Scientist: The target is a glyoxalase family protein from Actinomycetes: MDLAATRIFTDDIDGLVAFYERVTGLAANRIHPLFAELVTPSGKLAIASTQTTAAMGDSGMRAGANHSVCLDFRVDDVDAAFETLRDGGTRVVQAPADMPWGNRSLLVADPDGNLVNVFAPLGAR

The starting binder is a nanobody, numbered sequentially along its chain: QLQLVESGGGLVQAGGSMRLSCAASRNIEGYLAGWHRQAPGKQRELVAKILGDVGEYADSVKGRFTISRDNTKNTVYLQMNSLKVEDTAVYYCAALNLGSSEEYWGQGTQVTVSS

A model of the two together, with the target as the first chain:
Amino acid sequence: MDLAATRIFTDDIDGLVAFYERVTGLAANRIHPLFAELVTPSGKLAIASTQTTAAMGDSGMRAGANHSVCLDFRVDDVDAAFETLRDGGTRVVQAPADMPWGNRSLLVADPDGNLVNVFAPLGAR
Amino acid sequence: QLQLVESGGGLVQAGGSMRLSCAASRNIEGYLAGWHRQAPGKQRELVAKILGDVGEYADSVKGRFTISRDNTKNTVYLQMNSLKVEDTAVYYCAALNLGSSEEYWGQGTQVTVSS
Repeated sequence: MDLAATRIFTDDIDGLVAFYERVTGLAANRIHPLFAELVTPSGKLAIASTQTTAAMGDSGMRAGANHSVCLDFRVDDVDAAFETLRDGGTRVVQAPADMPWGNRSLLVADPDGNLVNVFAPLGAR
Repeated sequence: QLQLVESGGGLVQAGGSMRLSCAASRNIEGYLAGWHRQAPGKQRELVAKILGDVGEYADSVKGRFTISRDNTKNTVYLQMNSLKVEDTAVYYCAALNLGSSEEYWGQGTQVTVSS
């Protein structure tokens, strides 16, 4: 068994792809105008148009409807990511802070309001 | 497993038209479906692909070829108009499961365009 990908449905693929490229520093694989993916070393984030939800029947899948999902991205430098995302007009939910569980974390929202935690482990190195 | 079977190929005169069909063994509505071709001595190249109702085309066939699908028949079509001798190739149907990244291929059908 494997968690092959997380898929976000959106009405604005270009906007979401640009946001996640900026968070990760990775180039998205734009497989089709309605579908892109970001391949990380340990997982995939897929970004799909809501136009593709017809294959799921009447699933109720809608852009911007997530309220209980957070995507966690480990980065090398949380403060550098904060400067980049802030200068790009990203909605900041919580500025970088050291968490009791041993991470430095930045919490932002993507263009659709999905919560994104950008973090790095705290430590001497 | 998903099986794909192409049909509709054959001999056609330059300037003519031909329609290829790709029958899938089960529903592929959510798949990225497409057509590739391989001419003798050349590498396989993308011809067209479709997701939902949106098709994309290689520059060499844009305006002449149309990809479509009928999900009630689990079938993908390639309508080829204004055929040229350089369109001669074996045409392969492909389907990519976007969730699993698994890719499936048909056996191919020969298209020969005579001048």

Where do they meet?

Colleague: Mainly around target residues I31 to F35, a short loop and its flanking strands. The binder's CDR2 lies along this stretch, with its K49 hydrogen-bonded to the target I31 backbone. CDR1 reaches target A55 on a helix, and CDR3 reaches target K44 on a strand. All structures here are modeled, and every binding outcome is predicted from them rather than measured.

Scientist: What happens with E29→R + L32→H + L51→Q in the binder?

Colleague: E29 rests on target A55, L32 on target H32, and L51 among target H32, L34, F35 and T52. Predicted binding is greatly reduced. The variant has no reliable pose. Making two contacting leucines polar may be costly, but the substitutions cannot be judged separately.

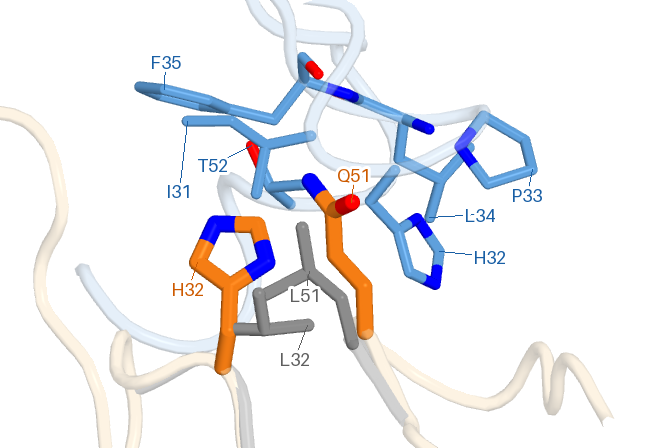
L51→Q and L32→H overlaid on the earlier pose near target H32, L34 and F35, with old side chains gray, new ones orange and target residues blue. Throughout, dashed lines are the polar contacts of just the one model drawn; only those that persist from model to model count as bonds in the text.

Scientist: And G99→I, in CDR3?

Colleague: The glycine only grazes target A4 and R7. The substitution is predicted to strengthen binding, so this variant becomes the incumbent, the design that subsequent variants build on. Isoleucine packs against target A5 and R7, with a backbone hydrogen bond to target K44. It probably fills empty space and may steady the loop.

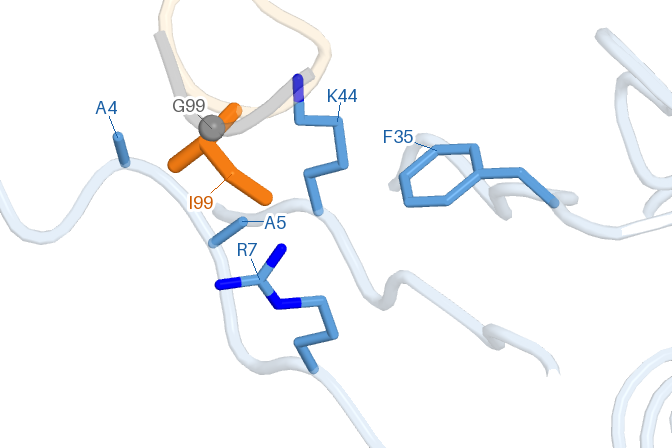
G99→I beside target A5, R7 and K44.

Scientist: What about I99→W?

Colleague: I99 holds those contacts with target A5, R7 and K44. With tryptophan, predicted binding is reduced. The ring meets target R7 and M56, while binder L98 gains a backbone hydrogen bond to target R7 but leaves target I31. The extra bulk seems to shift the loop.

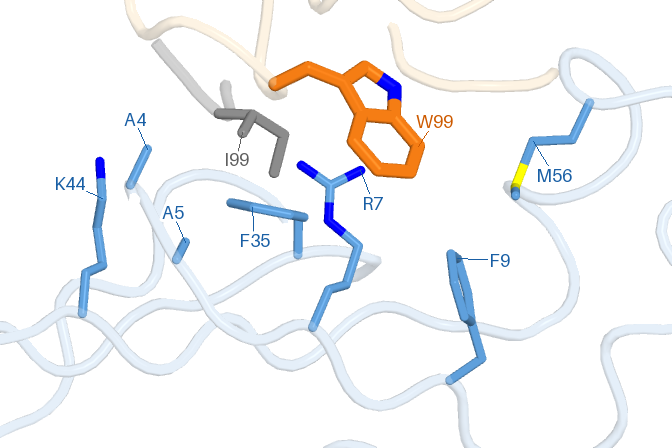
I99→W among target A5, R7, K44 and M56.

Scientist: Next door, what does L98→D do?

Colleague: L98 lies against target I31 and F35 and has a backbone hydrogen bond to target K44. Aspartate is predicted to weaken binding severely. No dependable pose emerges, plausibly because a carboxylate is costly to bury against two hydrophobic side chains.

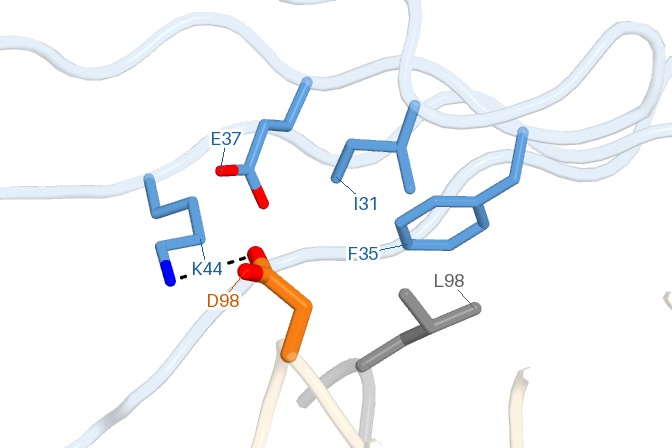
L98→D near target I31, F35 and E37.

Scientist: How does L32→T + I50→N + L98→K fare?

Colleague: L32 contacts target H32, I50 just brushes it, and L98 covers target I31 and F35. Predicted binding is sharply reduced, and the binder's placement is uncertain. A charge at 98 is again a suspect, though the other substitutions may contribute.

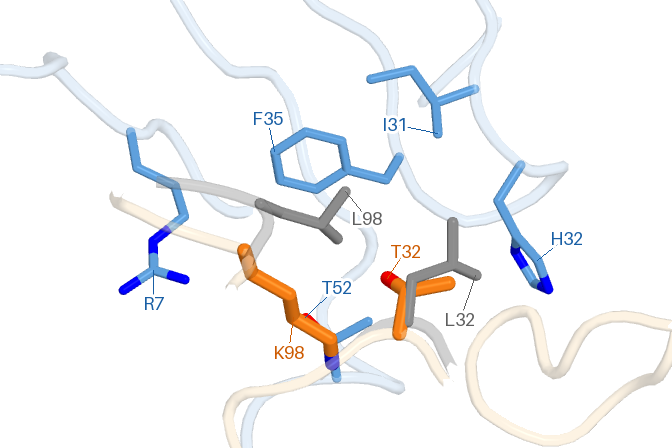
L98→K and L32→T overlaid on the earlier pose near target I31, H32 and F35.

Scientist: And E29→L + L98→Q + S101→Y?

Colleague: E29 touches target A55, L98 sits on target I31 and F35, and S101 hydrogen-bonds to target K44. Together the substitutions are predicted to weaken binding. Without a trustworthy pose, losing the leucine's packing or the serine's bond is only a possible explanation.

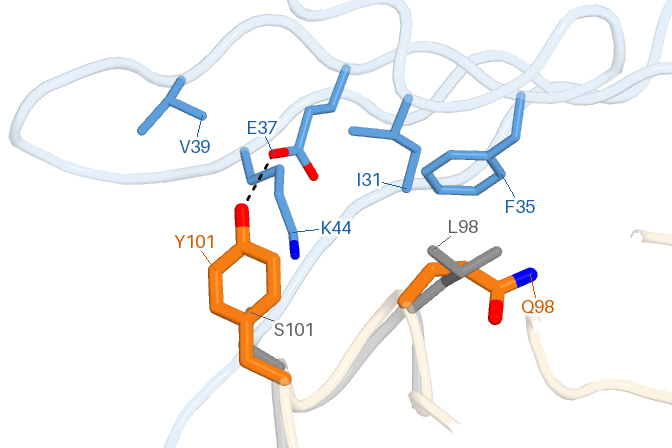
L98→Q and S101→Y near target I31, F35 and K44.

Scientist: In CDR2, what about E56→V?

Colleague: E56 leans on target P33. Predicted binding is improved, and V56 joins I99 in the incumbent. Valine touches the same proline, so the contacts alone do not explain the gain. A compact nonpolar group may suit that ring better than a charged one.

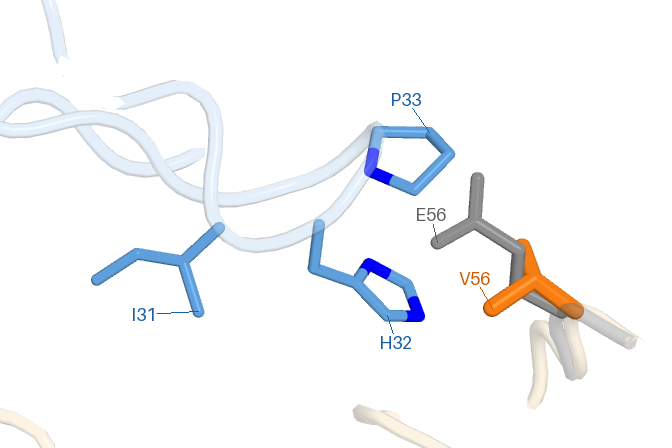
E56→V beside target H32 and P33.

Scientist: What comes of L51→T + V54→L + L98→V?

Colleague: L51 and V54 both pack against target H32 and L34 and make backbone hydrogen bonds to that histidine, while L98 meets target I31 and F35. This variant is predicted to weaken binding greatly. It finds no convincing pose. Two substitutions remain hydrophobic, so shape may matter, although threonine at 51 could account for the loss alone.

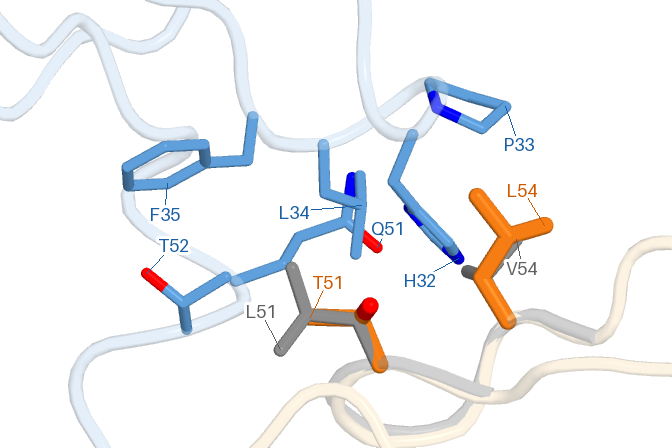
L51→T and V54→L overlaid on the earlier pose near target H32, L34 and T52.

Scientist: And I99→E?

Colleague: In this incumbent, I99 rests on target R7 and keeps its backbone bond to target K44. Glutamate leaves predicted binding reduced. It only skims target A4 and R7, forming no salt bridge, and binder L98 loses target I31. The arginine apparently serves better as a packing surface than as a charge partner.

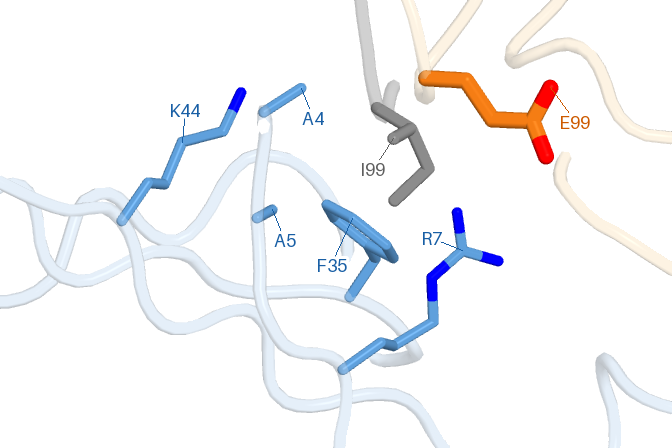
I99→E near target A4, R7 and K44.

Scientist: What does E29→V do in CDR1?

Colleague: E29 sits against target A55. Predicted binding is essentially unchanged, so the incumbent keeps glutamate. Valine makes the same contact, suggesting that this spot does not need the charge.

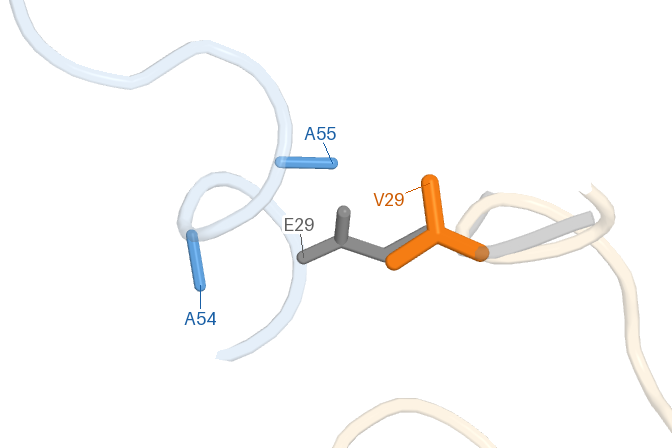
E29→V beside target A54 and A55.

Scientist: How about V54→Y + V56→L + I99→Y?

Colleague: V54 contacts target H32 and L34, V56 target P33, and I99 target R7 and K44. Predicted binding is much reduced. The model cannot place this variant reliably. All three side chains grow, so crowding is plausible, but no single position can be blamed.

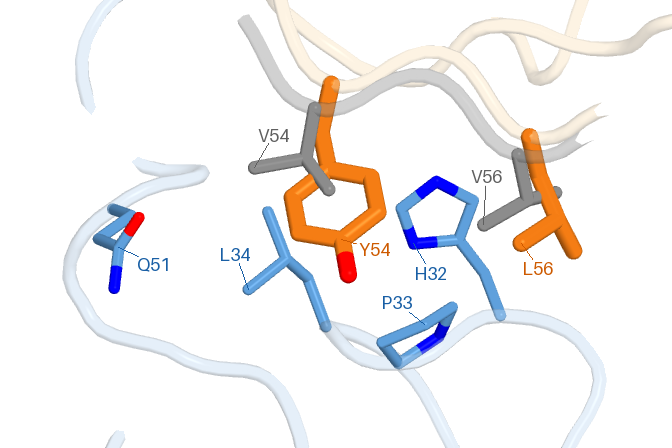
V54→Y and V56→L near target H32, P33 and L34.

Scientist: And L32→I + L96→R + I99→E?

Colleague: L32 touches target H32, L96 has no steady partner, and I99 engages target R7 and K44. The combination is predicted to weaken binding. I32 and R96 both reach target I31, and target E37 gains a salt bridge from R96 and a hydrogen bond from binder S101. Yet E99 makes only glancing contact and binder L98 leaves target I31, as with I99→E alone. The added polar contacts seem not to repay the lost packing.

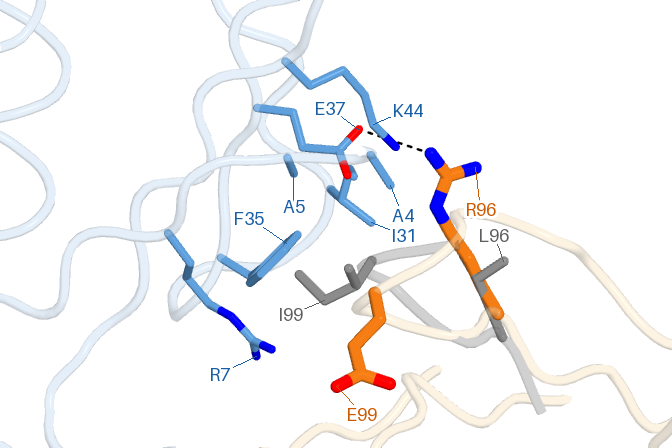
I99→E and L96→R near target R7, I31 and E37.

Scientist: What about L51→R by itself?

Colleague: L51 nestles among target H32, L34 and T52, with a backbone bond to the histidine. Arginine is predicted to weaken binding drastically. No credible pose remains, probably because a long, charged side chain cannot fit where leucine does.

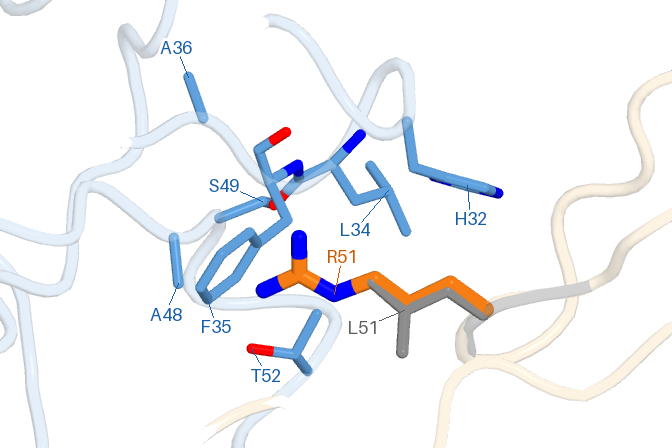
L51→R overlaid on the earlier pose near target H32, L34, F35 and T52.

Scientist: What happens with Y31→M + G52→A + S100→T?

Colleague: None of the three original residues touches the target steadily. Predicted binding is improved, and all three substitutions enter the incumbent. A52 lightly brushes target L34 and Q51, while M31 and T100 have no lasting contact, which explains little. An effect on loop shape is possible, but no substitution can take individual credit.

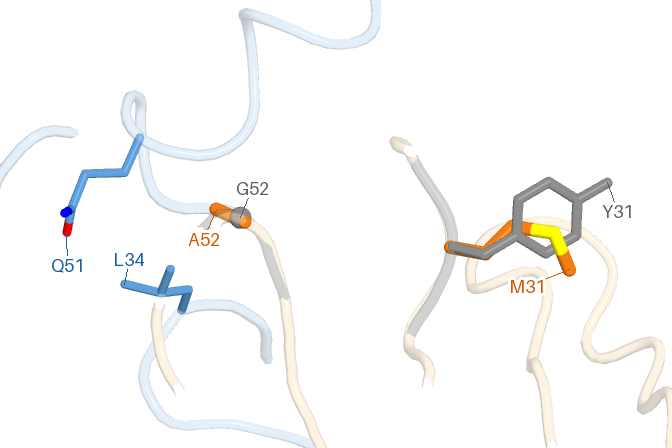
G52→A and Y31→M with target L34 and Q51.

Scientist: And E29→A + L96→K + I99→T?

Colleague: E29 contacts target A55, L96 grazes target I31, and I99 engages target A5, R7 and K44. Predicted binding is about unchanged, and the incumbent stands. A29 and K96 only skim target A55 and I31, respectively. T99 hydrogen-bonds to target R7, while binder L98 loses its backbone bond to target K44. Gains and losses may cancel, with threonine, which branches like isoleucine, perhaps serving as a stand-in.

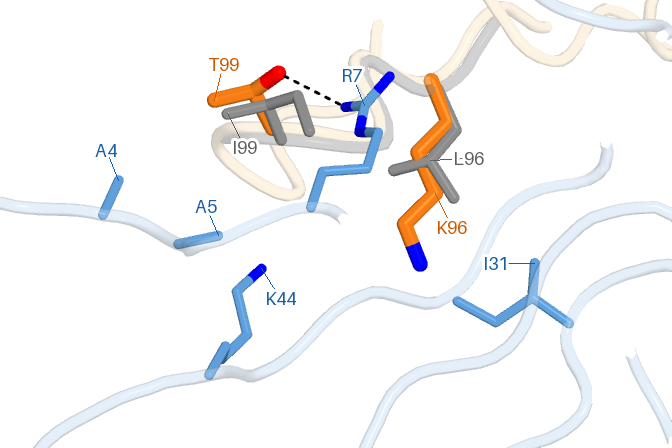
I99→T and L96→K near target R7, I31 and K44.

Scientist: What does I50→V do?

Colleague: I50 makes only faint contact with target H32. Predicted binding stays much the same, so isoleucine is retained. Valine's contact is similarly faint, suggesting that the missing carbon contributes little.

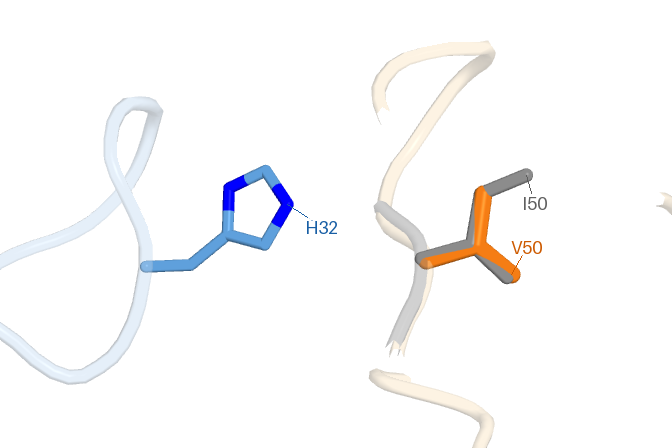
I50→V near target H32.

Scientist: Which design ranks highest overall?

Colleague: The one carrying Y31→M + G52→A + E56→V + G99→I + S100→T. Its predicted binding is greatly improved over the start, with moderate confidence in the modeled interface.

Its sequence is: QLQLVESGGGLVQAGGSMRLSCAASRNIEGMLAGWHRQAPGKQRELVAKILADVGVYADSVKGRFTISRDNTKNTVYLQMNSLKVEDTAVYYCAALNLITSEEYWGQGTQVTVSS

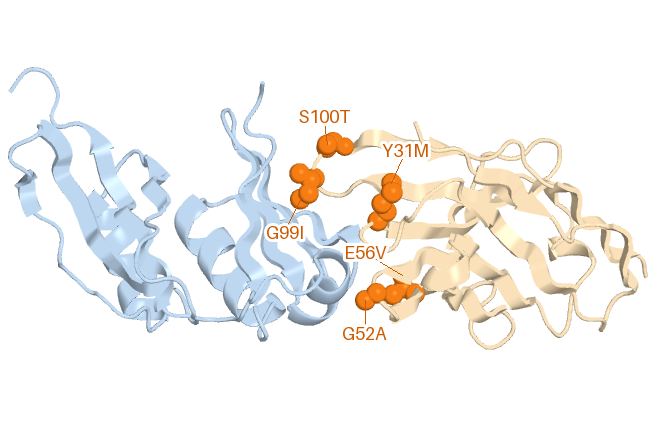
The whole final complex, with the target pale blue, the binder pale orange and side chains differing from the start as orange spheres.

Scientist: So what does this target want from a binder?

Colleague: The predictions favor closely fitted, nonpolar side chains around target I31 to F35. That means binder L51 and V54 against target H32 and L34, V56 on target H32 and P33, and L98 over target I31 and F35. At binder position 99 they favor a medium, branched side chain beside target R7, with isoleucine best supported. Binder L32 adds packing, and hydrogen bonds tie CDR2 to target I31 and H32 and CDR3 to target K44. Binder positions 29 and 50 each tolerate valine.

They disfavor arginine at binder position 51, aspartate at 98, and glycine, glutamate or tryptophan at 99. Combined variants also caution, less directly, against other replacements for L51 and L98, enlarging several contact residues at once, and trading packing for a salt bridge.